User: The target is a protein-tyrosine-phosphatase from Verrucomicrobiota, and the binder is a nanobody, numbered sequentially.

Target: MQQQRDLIITLCTGNVCRSPMAEKLLQHALSAEDSPLKDMKVVSAGVAAGYGEPASTNSIRALQKVGLDLSKHKSQPLSQDLLDRAFAVFGMTQSHLDITYAYHDTIPQRMHLFREFMEGQSHEIPDPFGGPLPLYVDCLDSMVEAIPSLMSYLRSECRSTDS

Starting nanobody: QVQLVESGGGLVQPGGSLRLSCAASGFTESPNAMGWYRQAPGKQRELVARFIPGKPSEYADSVKGRFTISGDNAKNTVYLQMNSLKPEDTAVYYCNAFVILGGNVGNYRYYWGQGTQVTVSS

Predicted structure:
Amino acid sequence: MQQQRDLIITLCTGNVCRSPMAEKLLQHALSAEDSPLKDMKVVSAGVAAGYGEPASTNSIRALQKVGLDLSKHKSQPLSQDLLDRAFAVFGMTQSHLDITYAYHDTIPQRMHLFREFMEGQSHEIPDPFGGPLPLYVDCLDSMVEAIPSLMSYLRSECRSTDS
Amino acid sequence: QVQLVESGGGLVQPGGSLRLSCAASGFTESPNAMGWYRQAPGKQRELVARFIPGKPSEYADSVKGRFTISGDNAKNTVYLQMNSLKPEDTAVYYCNAFVILGGNVGNYRYYWGQGTQVTVSS
């Protein structure tokens, strides 16, 4: 019997603005799928994050507009333990992936940008930090836009149980 | 002063091959990654390939199986072998280097070359 990893990491710098929103969006999208996708767990982390910081107020407010609750989020740094458990990592910008490569010996096979599977579009999600709520809403919208292609990728990668 | 110098671009027919080179100099700390990006007119710059010492290289889906990146970490040099070229590969190709300064994850830089034109046309 072969066990497939079921942890997905959304990754940004501080784990308070971008990756927490991406975490909740992706977890929500997965919950609407059949197994094995609905059984996957999403967490978020930061390449330069501390422990236990709440999500930014504007990230909480932006995510509330789509009916999701980020108010209980606590930040965490990316760790080798998380990477060793991960099915996939989805960074917001290339720097998140490059920093991971520089500081961690072992990385999962699936290292991508959250928007990587969008055709003809930017693949990066810029940092909204320090900006007003509309900038965070734009950031969230760029994540929502990527969900269909990201889910298509994940369905393809999880077909190990296809008949 | 950090410099990245690309070479090897040019005009080639569809199905042809080109080999790009990028020589980096002036670094006080060796790059943590080097690679190639490309930009076609009216399009955003996109990652083509990334050389990461000691780790598997990354490739854009559109070039997998046709392009191969390789590097000499001791010389801060990367190469891009481009085979089975298509008109859609026409772009300016930019060498890129990623450097973490002083071992501090929050203190990093990207350096860019000036670019070399690759044109695939019959």

Advisor: The structures and binding effects discussed here may be plausible, but all are computed rather than measured.

User: What does E58V do in the nanobody's CDR2?

Advisor: E58 hydrogen-bonds to the target's Q94 and Y101 and rests against the Y101 ring. The design comes out ahead in the prediction and becomes the parent. V58 gives up both hydrogen bonds but stays against Y101, while the binder's K55 slips off that ring and its Q44 and Y110 add contacts with the target's Q121 and D98. A small nonpolar group probably suits the ring better than a charge, especially with acidic D98 in the vicinity.

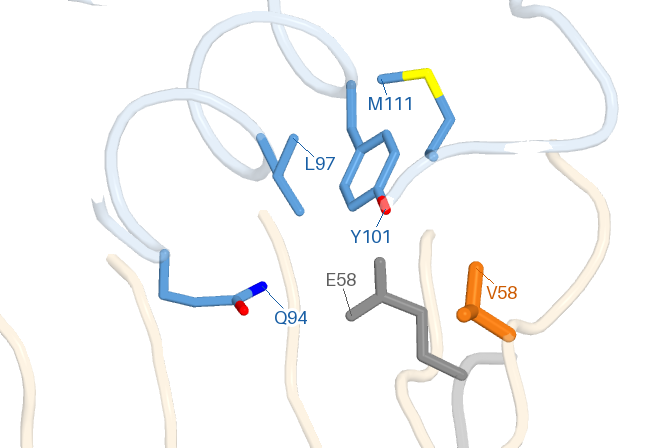
E58V beside the target's Q94, L97, Y101 and M111, with the old side chain gray, the new one orange and target residues blue. Only one of the repeated predictions is pictured each time, with dashes for its possible hydrogen bonds; the discussion ignores those that don't recur across predictions.

User: What about N32F together with I52W?

Advisor: N32 in CDR1 touches the target's A102, and I52 in CDR2 lies against its Y101. The pair is predicted to weaken binding. F32 additionally reaches the target's Y103, and W52 spreads over D98, Y101 and A102. However, the binder's G103 loses its backbone hydrogen bond to Y103, and its Y108 leaves I99. The added bulk may displace CDR3, though neither change can be blamed individually.

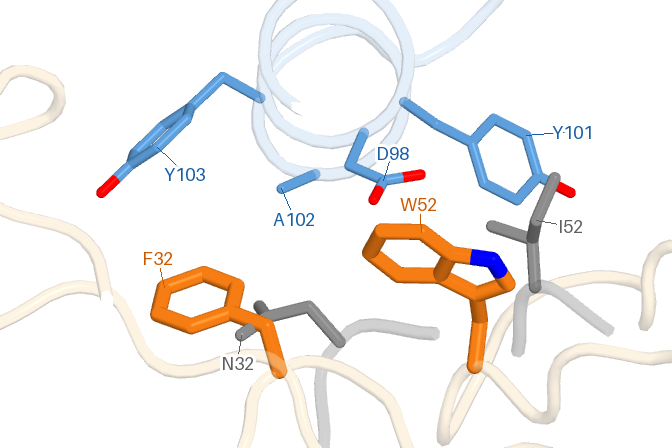
N32F and I52W with the target's D98, Y101, A102 and Y103.

User: How do K55R and Y108A fare together?

Advisor: K55 in CDR2 hydrogen-bonds to the backbone of the target's Y101 and H104 and touches D105. Y108 in CDR3 hydrogen-bonds to S95 and covers S95 and I99. This design falls far behind in the prediction, with no reliable binding arrangement. Alanine removes a broad packing surface and arginine alters the tip that meets the target's backbone, so either could be responsible.

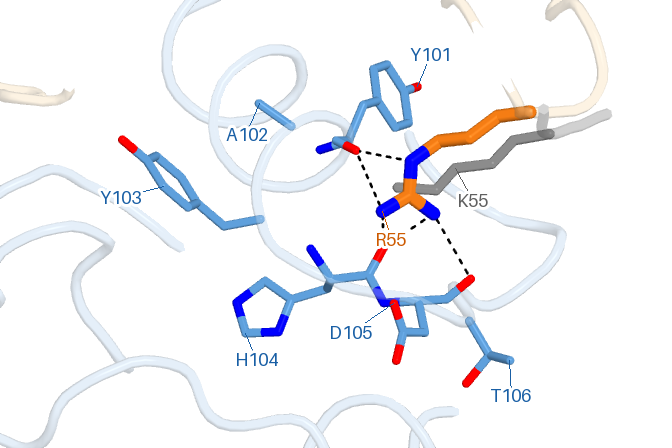
K55R beside the target's Y101 through T106.

User: And F98R in CDR3?

Advisor: The binder's F98 lies over the target's D98 and I99. Arginine is predicted to weaken binding greatly, and the nanobody has no dependable placement. Although it could in principle pair with D98, it replaces a flat nonpolar ring with a flexible, charged chain, probably a poor partner for I99.

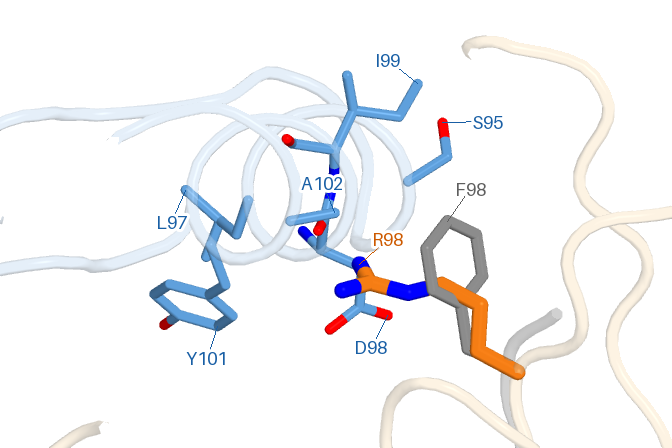
F98R overlaid on the parent's pose, near the target's S95, D98, I99 and A102.

User: What happens with V105A?

Advisor: V105 in CDR3 touches the target's I99 and Y103. The design comes out about level in the prediction, so the parent stays. A105 loses I99 but still meets Y103 and forms a backbone hydrogen bond to it. Valine's branches seem dispensable here.

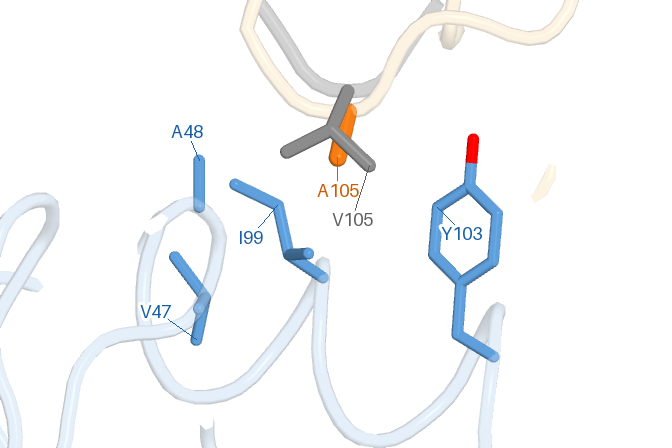
V105A among the target's V47, A48, I99 and Y103.

User: Suppose CDR2 takes both R50H and K55Y.

Advisor: R50 forms a salt bridge with the target's D98, while K55 bonds to the backbone of Y101 and H104. The prediction puts this design far behind, without a trustworthy complex to inspect. Two long, positive side chains become mostly neutral rings, which plausibly disrupts both polar attachments.

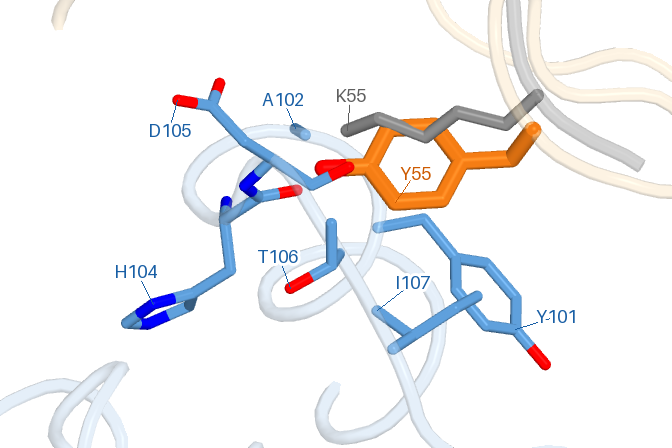
K55Y overlaid on the parent's pose, near the target's Y101, H104, D105 and I107.

User: What does Y110M do?

Advisor: Y110 in CDR3 rests on the target's S95 and D98, hydrogen-bonding to the backbone of S95 and to D98. Methionine is predicted to weaken binding sharply, and no convincing arrangement emerges. It offers neither a ring nor a hydroxyl, so this polar patch likely needs more than a greasy side chain.

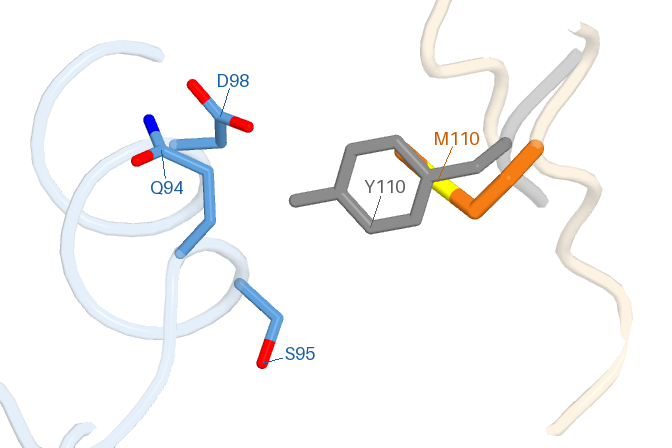
Y110M overlaid on the parent's pose, with the target's Q94, S95 and D98.

User: And Y108F?

Advisor: The binder's Y108 packs against the target's S95 and I99, with a hydrogen bond to S95. Predicted binding is essentially unchanged, and the parent keeps its tyrosine. F108 loses the hydrogen bond but preserves both packing contacts, suggesting that the ring matters more than the hydroxyl.

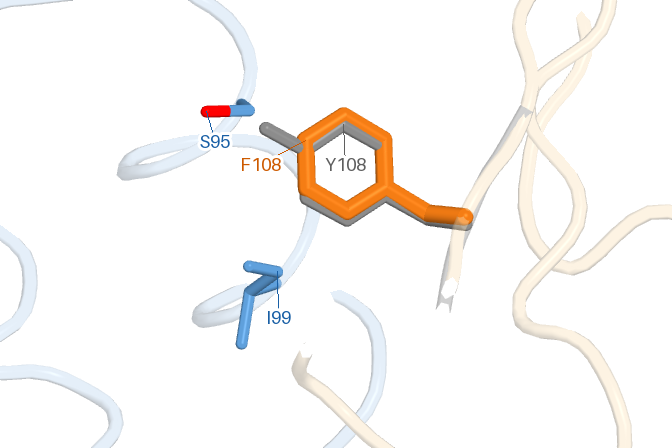
Y108F next to the target's S95 and I99.

User: How about I100E in CDR3?

Advisor: I100 leans on the target's Y103. With glutamate, the design comes out far behind in the prediction, and its position on the target is uncertain. Pressing a carboxylate against an aromatic ring probably costs it water while sacrificing a nonpolar contact.

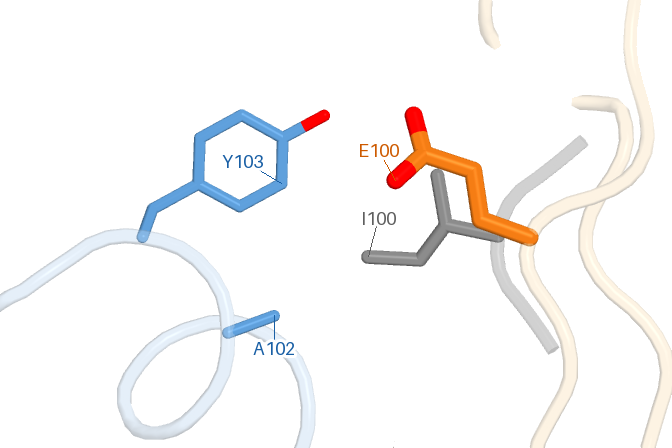
I100E overlaid on the parent's pose, beside the target's A102 and Y103.

User: What if L101P and Y108P both go into CDR3?

Advisor: The binder's L101 has no consistent target contact, whereas Y108 covers S95 and I99. A large weakening of binding is predicted. P101 stays clear of the target, and P108 retains only packing against S95. The binder's N32 also leaves A102, although K55 gains a salt bridge to D105 and V105 reaches A48. Losing the ring may hurt, as may constraining the loop with two prolines.

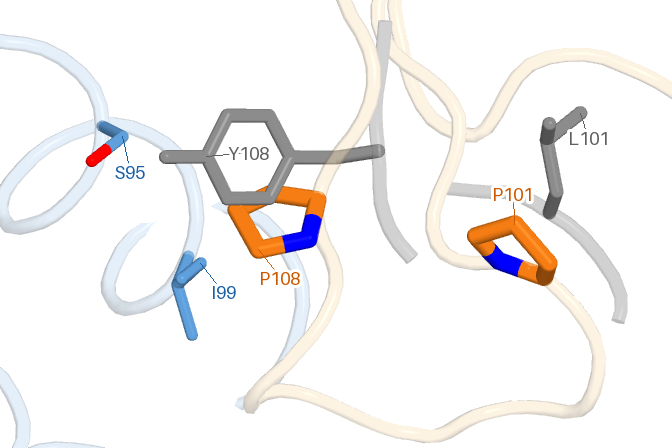
Y108P and L101P, with the target's S95 and I99.

User: What about F98I with N104D?

Advisor: Both are in CDR3, where F98 covers the target's D98 and I99 and N104 only grazes Y103. This pair lands far behind in the prediction, with no well-defined complex. Isoleucine may be unable to fill the ring's space, but the added negative charge could also contribute.

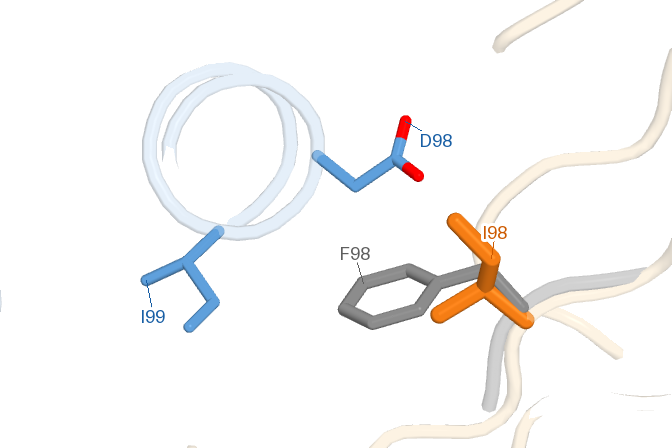
F98I overlaid on the parent's pose, beside the target's D98 and I99.

User: How does A33I combine with K55R?

Advisor: A33 in CDR1 just brushes the target's D98, and K55 bonds to the backbone of Y101 and H104. Together the changes are predicted to weaken binding considerably. I33 presses on D98 and Y101, while R55 keeps both backbone bonds, adds another to D105 and touches Y101. These richer contacts do not explain the loss, though isoleucine might crowd the charged D98.

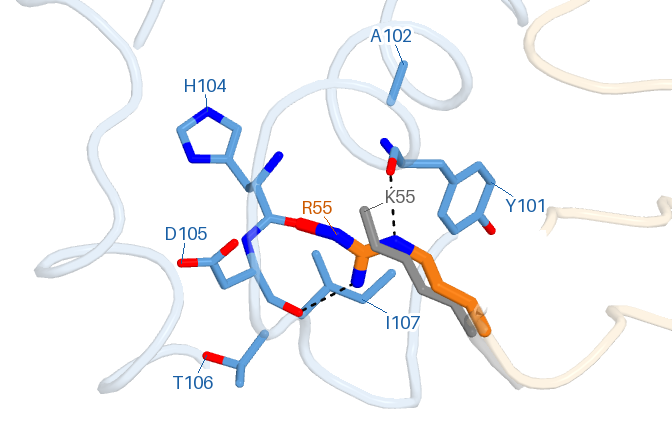
K55R with the target's Y101, A102 and H104 through I107.

User: And K55N with V58I?

Advisor: Besides its backbone bonds, the binder's K55 touches the target's D105, and V58 sits against Y101. The design trails far behind in the prediction. Both new residues touch Y101, but N55 makes none of lysine's hydrogen bonds, and the binder's Y110 loses its packing on D98. Asparagine is probably too short, although the larger I58 may share responsibility.

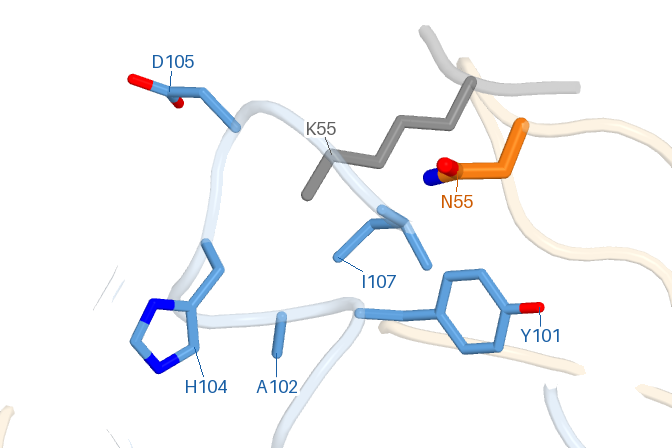
K55N near the target's Y101, A102, H104, D105 and I107.

User: What do V105P and G106L do in CDR3?

Advisor: V105 touches the target's I99 and Y103, while G106 has no regular partner. The pair is predicted to strengthen binding, and this design becomes the parent, retaining E58V. P105 keeps only the Y103 contact, and L106 reaches the target's A48. Leucine may add useful nonpolar packing while proline steadies the loop, but their contributions cannot be separated.

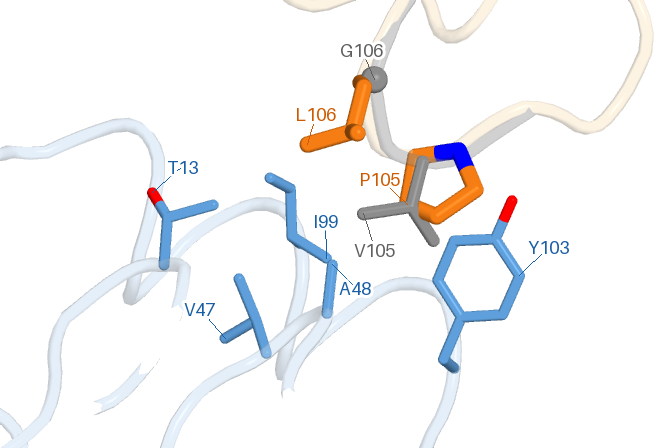
V105P and G106L among the target's T13, V47, A48, I99 and Y103.

User: What does R50H do by itself?

Advisor: In this parent, R50 pairs with the target's D98 and also lies against Y101. Histidine comes out behind in the prediction. H50 makes a hydrogen bond to D98 in place of the salt bridge and no longer touches Y101. The binder's K55 also trades its D105 contact for a bond to the A102 backbone. A shorter, mostly neutral residue seems only a partial substitute for arginine.

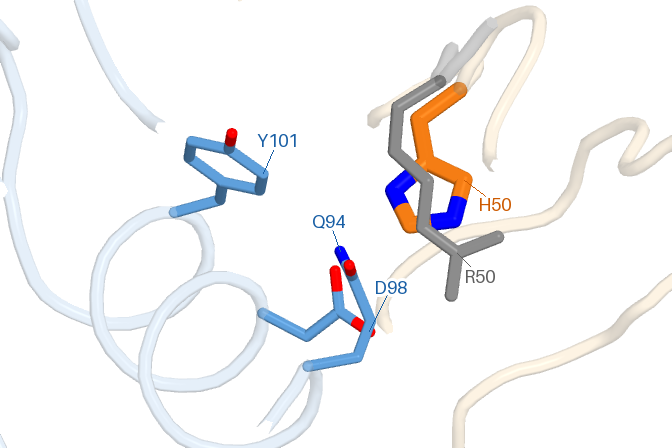
R50H beside the target's Q94, D98 and Y101.

User: How about S30P with L101Y?

Advisor: Neither the binder's S30 in CDR1 nor its L101 in CDR3 has a lasting target contact. The prediction shows little difference, so neither change is kept. Both replacements also stay off the target, which probably explains why they are tolerated.

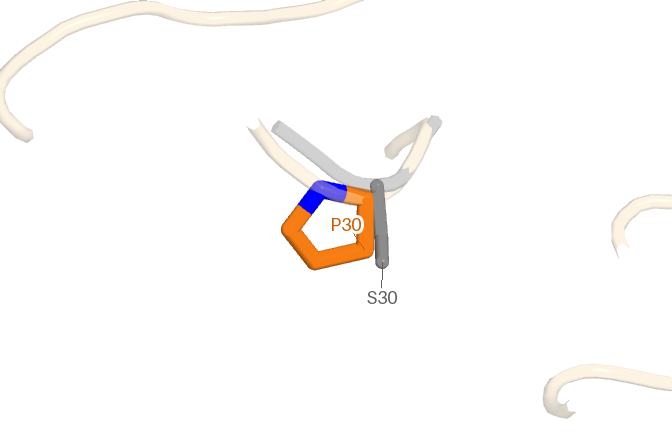
S30P, with no target residue close enough to be drawn.

User: What happens with F98W and I100L together?

Advisor: The binder's F98 rests on the target's D98 and I99, and I100 on Y103. Binding is predicted to weaken greatly, and no credible placement is found. Both replacements remain hydrophobic, so a larger ring or different branching may be enough to spoil a close fit.

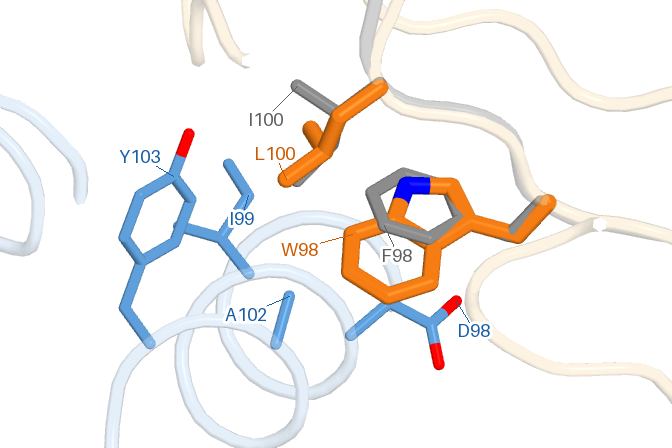
F98W and I100L overlaid on the parent's pose, with the target's D98, I99, A102 and Y103.

User: And R50F?

Advisor: R50 supplies the salt bridge to the target's D98 and a contact with Y101. Phenylalanine comes out far behind in the prediction. F50 touches both residues but cannot bond to the carboxylate. The binder's Y37 picks up a hydrogen bond to D98, while N32 leaves A102 and K55 shifts a backbone bond from Y101 to A102. Since histidine costs less, D98 seems to favor a polar partner here, ideally a positive one.

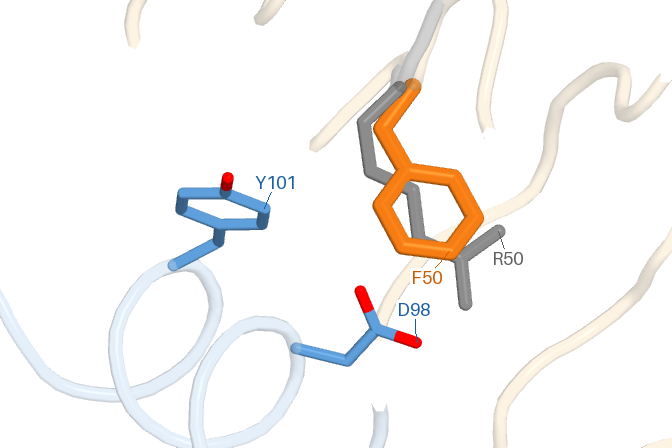
R50F with the target's D98 and Y101, the old binder overlaid on the new pose.

User: Which design is best overall?

Advisor: The one carrying E58V, V105P and G106L comes out far ahead of the starting nanobody in the prediction, with a confidently modelled interface.

Its sequence is: QVQLVESGGGLVQPGGSLRLSCAASGFTESPNAMGWYRQAPGKQRELVARFIPGKPSVYADSVKGRFTISGDNAKNTVYLQMNSLKPEDTAVYYCNAFVILGGNPLNYRYYWGQGTQVTVSS

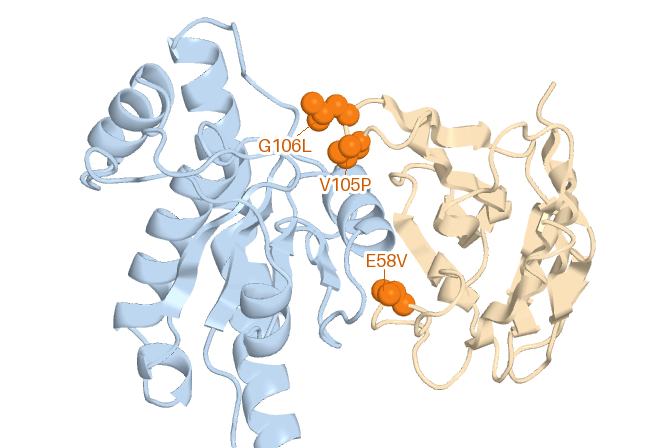
The whole final complex, with the target pale blue, the binder pale orange and side chains that differ from the start as orange spheres.

User: What does this target want from a binder?

Advisor: The predictions favor a close fit along the target's stretch from S95 to H104. Its D98 is best served by the binder's positively charged R50 and by Y110, which offers both a ring and a hydroxyl. Its I99 and Y103 suit nonpolar partners: phenylalanine at binder position 98, isoleucine at 100 and an aromatic ring at 108, where the hydroxyl appears optional.

Against the target's Y101, the predictions prefer valine to glutamate at binder position 58. They also favor P105 with L106, which extends the interface to the target's A48. Keeping K55 for its backbone bonds looks prudent, though each unfavorable replacement comes with a second change. Binder positions 30 and 101 appear more permissive.

The predictions argue against adding charge at binder positions 98 and 100, removing it at 50, replacing Y110 with methionine, or enlarging 32 and 52 together. On this surface, extra contacts alone do not ensure stronger predicted binding.